# Fitting a minibinder to a receiver domain

How can a small helical protein cover aromatic side chains, supply partners for exposed backbone and accommodate acidic loops, all on one surface? That is the problem posed by this site on the cyclic-phosphate processing Receiver domain-containing protein of Holdemania massiliensis.

Target sequence: MTKQRCLYLDDLRLPQYDSSLKNCKFALAKTVSQAQQFFSENTYDLVSLDYDLGTPQTGYDFCLWLVHQPQAVDLKQIVLHTDSHYGRANMLSLLTWKLPSVPIVIEPHSIQM

Starting binder: MLDEKFLRKYLSKEIKKKYKKMNKTKAGRRFEEREFQKIEKKNPGKSPNELLKKLMRKFRKILQ

In silico complex, binder last:
């Protein structure tokens, strides 16, 4: 009986206690490069993505890389937790096109106020 | 979807450069967010792709 493993990409925030992800074992990445390294070196059930990371690279850049990784189709779910409407639209559009078999859940970080 | 092929469809080479520069900055992304939300509010029920297309047509005019 093993907790699901989630890669959580956010430069400032942590997973909320009352989120759908509350019982996951988290790998916490603050940059696109760190998230890429974690995803390459480990097996994950879930990824949860922000958009604006305080750098020129964004969560969309991680998605562009992710859709080319052979293990991406094994993800049980992708969560988009960004509060950005624009960033979410970009990531959702790409992921539904390139990874149509992977369920996407929209759960903005601020929704649990 | 805002990959290179999509951008080429809506933006000239010169405007595409301005868009990419804007998208790399915090202030530019805040502007993109505000403009996208305006389009979203005016177009309830439209898909993300349709909203992104409308935004690019607006940027083609604004970023001249």
């Amino acid at each position: 009986m093993t907790k699901q493993r989630c890669l959580y990409l956010d430069d400032l925030r942590l997973p909320q206690y009352d989120s759908s992800l509350k019982n996951c074992k988290f790998a916490l990445a603050k940059t696109v490069s760190q998230a890429q390294q974690f995803f390459s070196e480990n097996t994950y059930d879930l990824v949860s993505l922000d958009y604006d990371l305080g750098t020129p690279q964004t969560g969309y850049d991680f998605c562009l890389w992710l859709v080319h990784q052979p293990q991406a189709v094994d993800l049980k779910q992708i969560v988009l937790h960004t509060d950005s409407h624009y960033g979410r639209a970009n990531m959702l559009s790409l992921l539904t096109w390139k990874l149509p078999s992977v369920p996407i859940v929209i759960e903005p970080h601020s929704i649990q106020m | 979807m805002l990959d290179e092929k999509f951008l080429r469809k809506y933006l000239s080479k010169e405007i595409k450069k301005k868009y990419k520069k804007m998208n790399k900055t915090k202030a530019g992304r805040r502007f993109e967010e505000r403009e996208f939300q305006k389009i979203e509010k005016k177009n309830p029920g439209k898909s993300p792709n349709e909203l992104l297309k409308k935004l690019m047509r607006k940027f083609r005019k604004i970023l001249q």

The target's helices present Tyr60, His85, Tyr86, Ala89, Asn90 and Ser93, while its loops carry Asp11, Tyr51, Asp52 and Ser84. Every structure and effect on binding described here comes from computation, not measurement.

Each mutant is made from the incumbent, the best design so far, and compared with it. Swapped residues always belong to the binder.

## Glutamate in place of both Asp3 and Pro48

Loop residue Asp3 grazes target Tyr60 and Trp97, and Pro48 in helix 4 rests on target Ala89. What does glutamate do at these positions?

The modelled interaction gets much weaker, with no reliable binding pose. A charge beside alanine's methyl group may be costly to strip of water, though neither swap is tested alone.

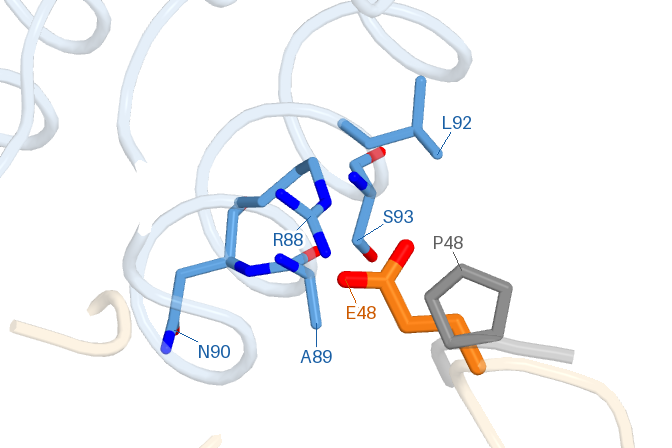
Glutamate in place of Pro48, overlaid on the earlier pose near target Ala89 and Ser93, with the old side chain gray, the new orange and the target blue. These views use one predicted model apiece and draw its polar contacts as dashes; the description keeps to bonds found in a majority of the models.

## Isoleucine in place of Glu32, histidine in place of Leu52, methionine in place of Leu55

Glu32 in helix 3 and both leucines in helix 4 lie against target Tyr86, and Leu52 also meets target Ala89 and Asn90. How does this new lining fare?

Computed binding goes down, and the binder's placement is uncertain. Histidine's rigid ring may fit poorly where leucine sat, but any of the swaps could contribute.

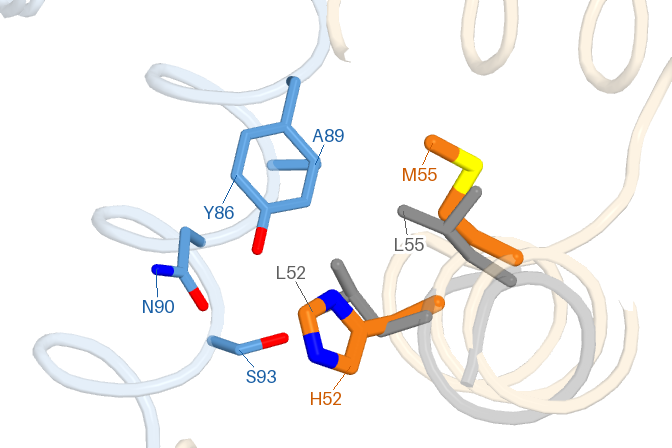
Histidine in place of Leu52 and methionine in place of Leu55, near target Tyr86, Ala89 and Asn90.

## Valine in place of Met1, tyrosine in place of Phe36

Terminal Met1 touches target Trp97 and makes a backbone hydrogen bond to target Ser93. Phe36 in helix 3 covers target His85, Tyr86 and Ala89. What follows from a shorter first side chain and an added hydroxyl?

The pair is predicted to be beneficial, and this mutant becomes the incumbent. Val1 makes its backbone hydrogen bond to target Tyr60 instead, while Tyr36 keeps the old ring's partners. The gain could reflect either the reseated terminus or the more polar ring.

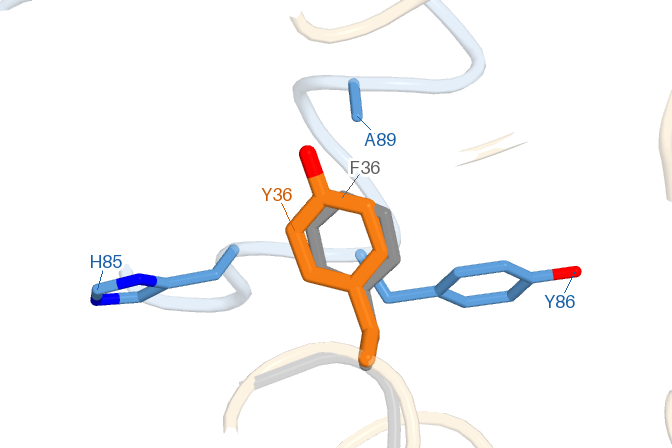
Tyrosine in place of Phe36, with target His85, Tyr86 and Ala89.

## Tyrosine in place of Lys24, histidine in place of Asn49

Lys24 in helix 2 brushes target Pro56, and Asn49 in helix 4 hydrogen-bonds to target Ser93. What happens with rings here?

Computed binding drops sharply. Tyr24 settles against Pro56, but His49 finds no lasting partner. Binder Val1 also loses its bond to target Tyr60, and binder Asp3 its packing against target Trp97. These losses probably outweigh the new contact.

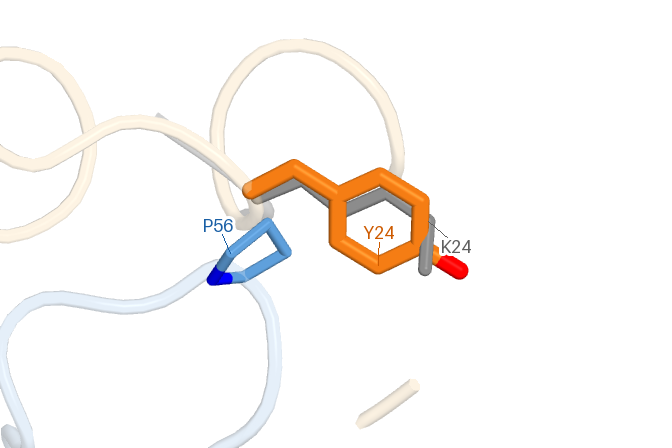
Tyrosine in place of Lys24, with target Pro56.

## Lysine in place of both Ala27 and Glu40, tyrosine in place of Glu32

Along helix 3, Ala27 has no regular partner, Glu32 touches target Tyr86, and Glu40 hydrogen-bonds to target His85. How does a more positive helix do?

It is predicted to be strongly deleterious, and no dependable pose emerges. Lysine cannot accept a hydrogen bond from histidine as glutamate can, which is one possible cause.

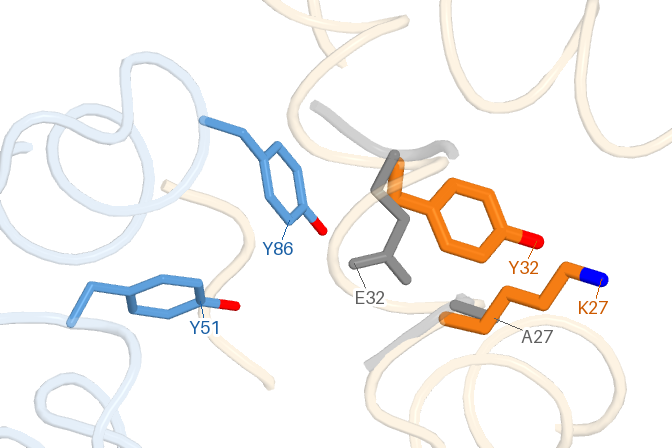
Tyrosine in place of Glu32 and lysine in place of Ala27, overlaid on the earlier pose near target Tyr51 and Tyr86.

## Isoleucine in place of Leu7, glutamate in place of Gln37, tyrosine in place of Lys46

Of these, only Gln37 in helix 3 steadily touches the target, at His85. What is the combined effect?

The modelled interaction becomes far weaker, leaving the contacts unresolved. Another acid between binder Glu33 and Glu40 may crowd negative charge, or the other swaps may disturb the fold.

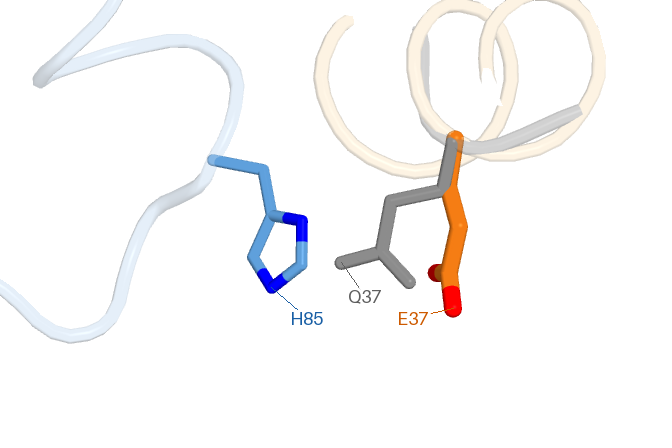
Glutamate in place of Gln37, overlaid on the earlier pose beside target His85.

## Arginine in place of Lys26, glutamine in place of Glu32, methionine in place of Phe59

Glu32 leans on target Tyr86, while Lys26 in helix 3 and Phe59 in helix 4 lack persistent target contacts. Which way does computed binding move?

It goes up, and all three swaps are carried forward. Gln32 still meets Tyr86, and Arg26 and Met59 remain unengaged. Binder Arg29 loses packing against target Tyr51 and Thr58, as does binder Asp3 against target Trp97. A neutral amide may suit the aromatic neighbour better than a charge, but the contacts do not explain the gain.

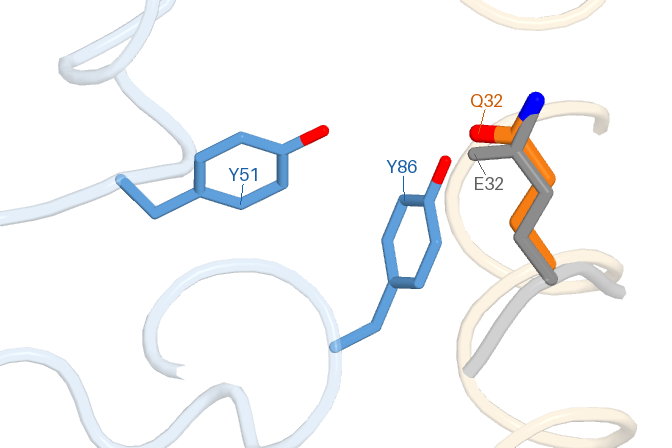
Glutamine in place of Glu32, with target Tyr51 and Tyr86.

## Tryptophan in place of both Val1 and Lys24, asparagine in place of Glu33

Val1 now only skims target Tyr60 and Leu64, and Lys24 target Pro56. Glu33 in helix 3 hydrogen-bonds to target Ser84 and the backbone of His85 and Tyr86. What comes of adding bulk and removing this acid?

Computed binding falls steeply, without a trustworthy pose. Carboxylates suit the exposed backbone NH groups at the start of a helix, so asparagine may cap the target's helix less well. The tryptophans could also clash.

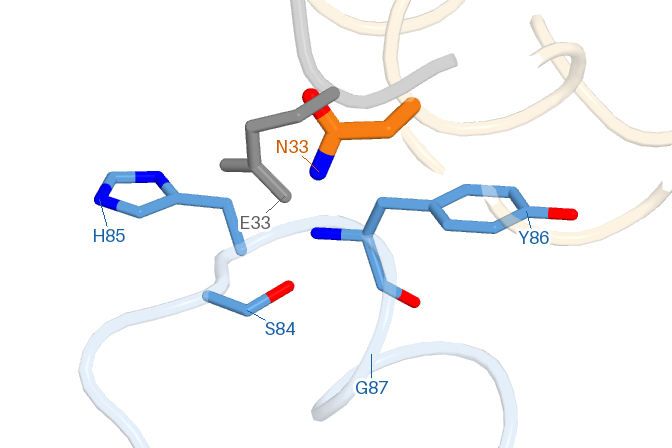
Asparagine in place of Glu33, overlaid on the earlier pose near target Ser84, His85 and Tyr86.

## Alanine in place of Tyr36, phenylalanine in place of Leu52

Tyr36 and Leu52 both contact target Tyr86 and Ala89. What if the aromatic ring moves from helix 3 to helix 4?

The modelled interaction weakens greatly, and the binder cannot be placed with confidence. Alanine probably leaves a hollow that a ring on another helix cannot fill.

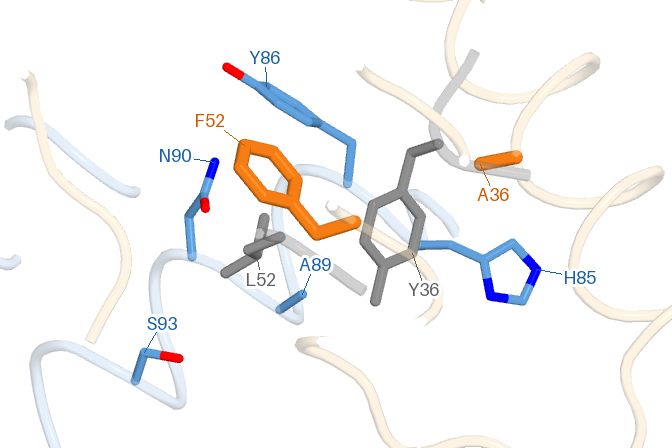
Alanine in place of Tyr36 and phenylalanine in place of Leu52, overlaid on the earlier pose near target His85, Tyr86 and Asn90.

## Aspartate in place of Glu33, valine in place of Pro48, asparagine in place of Leu52

Glu33 bonds to target Ser84 and the adjoining backbone, Pro48 touches target Ala89, and Leu52 lies against target Tyr86, Ala89 and Asn90. How do a shorter acid and a remodelled helix 4 fare?

The modelled interaction gets stronger, making this the incumbent. Asp33 keeps the backbone bonds to target His85 and Tyr86, though not the Ser84 bond. Val48 still meets Ala89, and Asn52 hydrogen-bonds to Asn90.

The pose also shifts, and binder Arg26 forms salt bridges with target Asp11 and Asp52. Binder Tyr19, Asn23 and Asn49 lose hydrogen bonds to target Tyr86, Tyr51 and Ser93, respectively. The new pairings plausibly repay those losses, although no single swap can be credited.

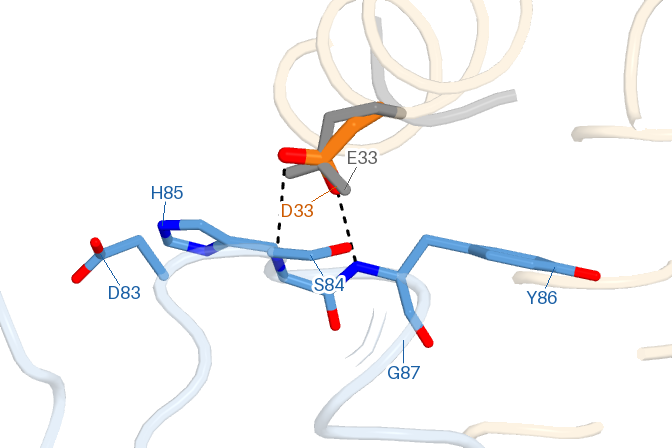
Aspartate in place of Glu33, with target Ser84, His85 and Tyr86.

## Arginine in place of both Gln37 and Asn49

Gln37 rests against target His85, while Asn49 now has no stable partner. What do long, positive side chains change?

They are predicted to be roughly neutral, so the incumbent stays. Arg37 keeps the His85 contact and bonds to the backbone of target Asp83, binder Asp33 gains a bond to target Ser84, and Arg49 stays free. The new bonds may only offset the cost of displacing water and ordering a flexible side chain.

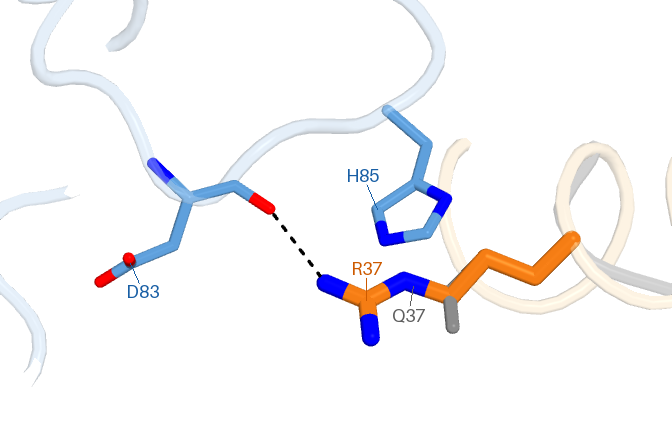
Arginine in place of Gln37, with target Asp83 and His85.

## Proline in place of Arg26, glutamate in place of Asp33, lysine in place of Glu40

Arg26 pairs with target Asp11 and Asp52, Asp33 holds the target backbone, and Glu40 bonds to target His85. What results from changing all three?

Computed binding goes far down, with no clear pose. Proline removes the bridging charge and may distort helix 3, while lysine reverses the charge beside His85. Glutamate served at position 33 earlier, so it seems a less likely cause.

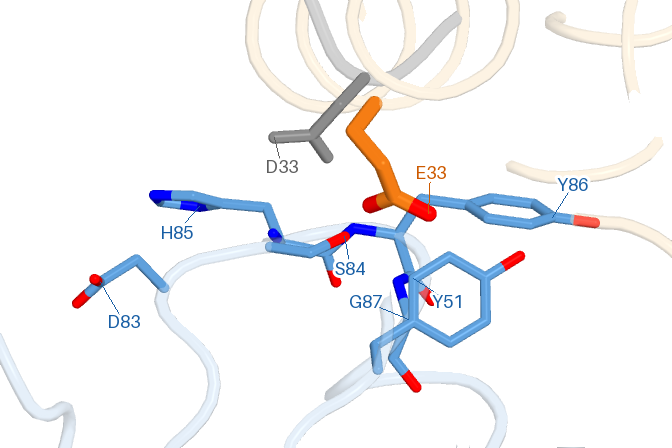
Glutamate in place of Asp33, overlaid on the earlier pose near target Ser84, His85 and Tyr86.

## Threonine in place of Tyr19, lysine in place of Arg26, glycine in place of Asp33

Tyr19 in helix 2 hardly reaches target Tyr86, Arg26 bridges the target's acids, and Asp33 bonds to its backbone at His85 and Tyr86. How does this combination compare?

It is predicted to be highly deleterious, and its contacts are uncertain. Glycine removes the carboxylate and tends to loosen helices, which may compound an imperfect fit by lysine.

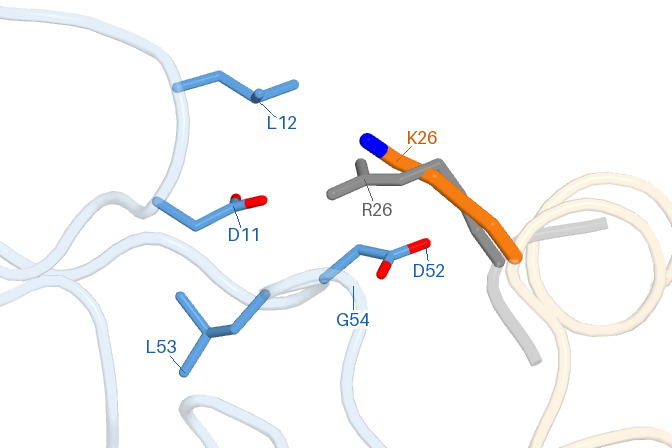
Lysine in place of Arg26, overlaid on the earlier pose near target Asp11 and Asp52.

## Phenylalanine in place of Leu2, aspartate in place of Arg26, tyrosine in place of Leu55

Loop residue Leu2 grazes target Tyr86 and Asn90, Leu55 sits against that same tyrosine, and Arg26 pairs with target Asp11 and Asp52. What do added rings and a reversed charge bring?

The modelled interaction is much weaker, with no settled arrangement. Repulsion between Asp26 and the target's acids is a likely contributor, perhaps alongside crowding at Tyr86.

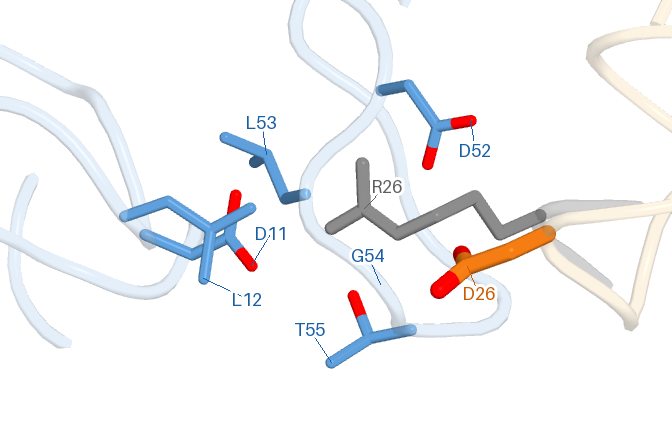
Aspartate in place of Arg26, overlaid on the earlier pose near target Asp11 and Asp52.

## Methionine in place of Val1, lysine in place of Arg26, phenylalanine in place of Tyr36

Val1 now nestles among target Tyr51, Tyr60, Tyr86 and Asn90. Arg26 bridges the target's acids, and Tyr36 covers its His85, Tyr86 and Ala89. What happens when the starting residues return?

Computed binding goes down. Phe36 keeps the ring's contacts, but neither Met1 nor Lys26 holds the target steadily. Binder Lys24 and Arg29 lose contacts with the target's loops, while binder Asp33 and Val48 gain others. The losses point toward positions 1 and 26, where compact valine and arginine's broad guanidinium group may fit better.

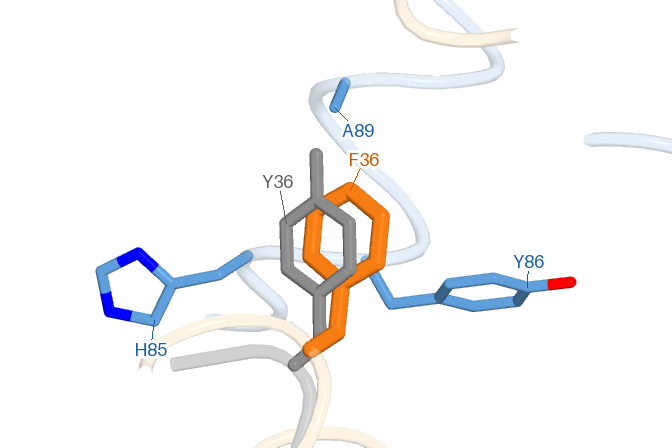
Phenylalanine in place of Tyr36, with target His85, Tyr86 and Ala89.

## Methionine in place of Arg26, asparagine in place of Glu40, glutamine in place of Leu55

Arg26 engages target Asp11 and Asp52, Glu40 target His85, and Leu55 target Tyr86. How do these uncharged replacements perform?

Computed binding declines greatly, and no convincing pose is found. Methionine cannot form salt bridges, and the amides may be poorer partners for the histidine and tyrosine.

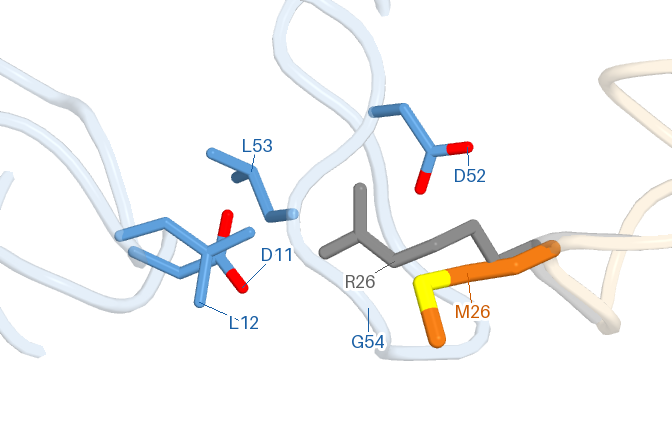
Methionine in place of Arg26, overlaid on the earlier pose near target Asp11 and Asp52.

## Phenylalanine in place of Leu2, alanine in place of Asp33, isoleucine in place of Tyr36

Leu2 lightly touches target Tyr86 and Asn90, while Asp33 and Tyr36 both engage target His85 and Tyr86. What does a more hydrophobic face do?

The swaps are predicted to be severely deleterious, leaving the geometry in doubt. Alanine's side chain cannot hydrogen-bond to the target backbone, and isoleucine probably covers less surface than a flat ring.

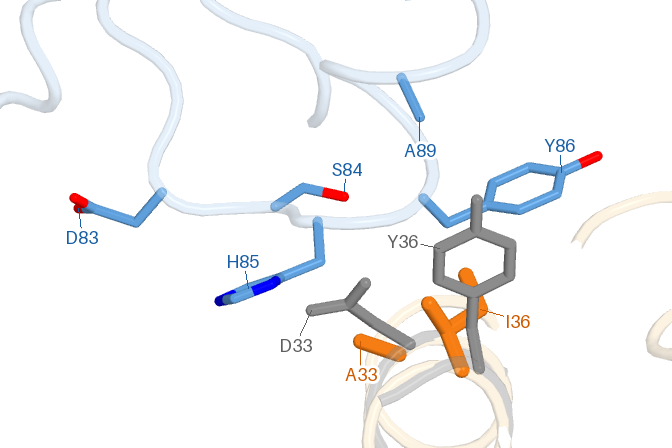
Isoleucine in place of Tyr36 and alanine in place of Asp33, overlaid on the earlier pose near target Ser84, His85 and Tyr86.

## Lysine in place of Leu7, proline in place of Arg26, glutamate in place of Arg29

Leu7 in helix 1 lies off the interface. Both helix 3 arginines form salt bridges with target Asp52, and Arg29 also bonds to the backbone of target Thr55. What is the effect of replacing them?

The modelled interaction gets far weaker, and no pose is credible. Losing both positive charges and adding an acid near Asp52 probably turns attraction into repulsion, though damage to the fold is also possible.

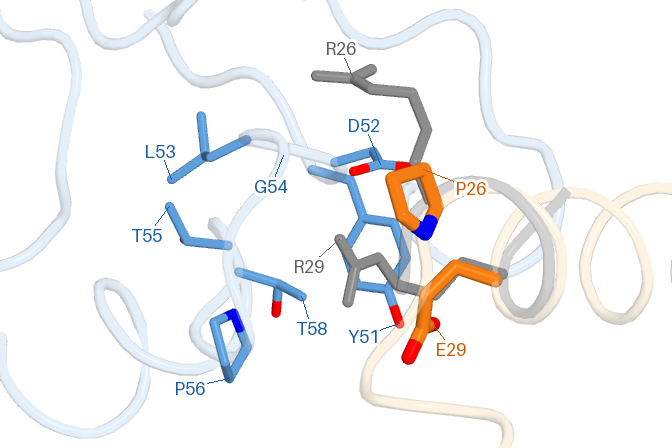
Glutamate in place of Arg29 and proline in place of Arg26, overlaid on the earlier pose near target Tyr51, Asp52 and Thr55.

## What this target wants from a binder

The best design overall is the mutant that introduces Asp33, Val48 and Asn52, having inherited Val1, Tyr36, Arg26, Gln32 and Met59. Its predicted binding is far stronger than the starting binder's.

Final binder: VLDEKFLRKYLSKEIKKKYKKMNKTRAGRRFQDREYQKIEKKNPGKSVNELNKKLMRKMRKILQ

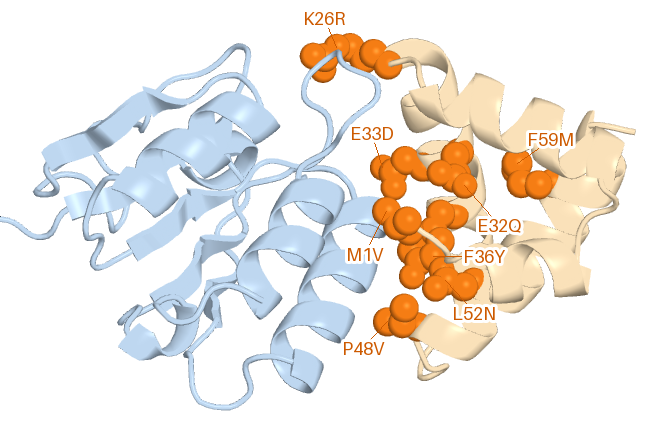
The whole final complex, with the target pale blue, the binder pale orange and side chains that differ from the start as orange spheres.

The predictions favor an interface carried mainly by binder helix 3. Arginines at positions 26 and 29 meet the target's acidic loops, and a carboxylate at 33 bonds to the backbone of target His85 and Tyr86. An aromatic ring at 36 covers those residues and target Ala89, while binder Glu40 hydrogen-bonds to target His85.

Around this core, they favor compact valines at 1 and 48, glutamine at 32 and leucine at 55 against target Tyr86, and asparagine at 52 facing target Asn90.

They disfavor mutants that remove the arginines, the acid at 33 or the ring at 36, or that put lysine at 40 or glutamate at 48. Because the swaps always come in groups, each preference is an inference from combinations.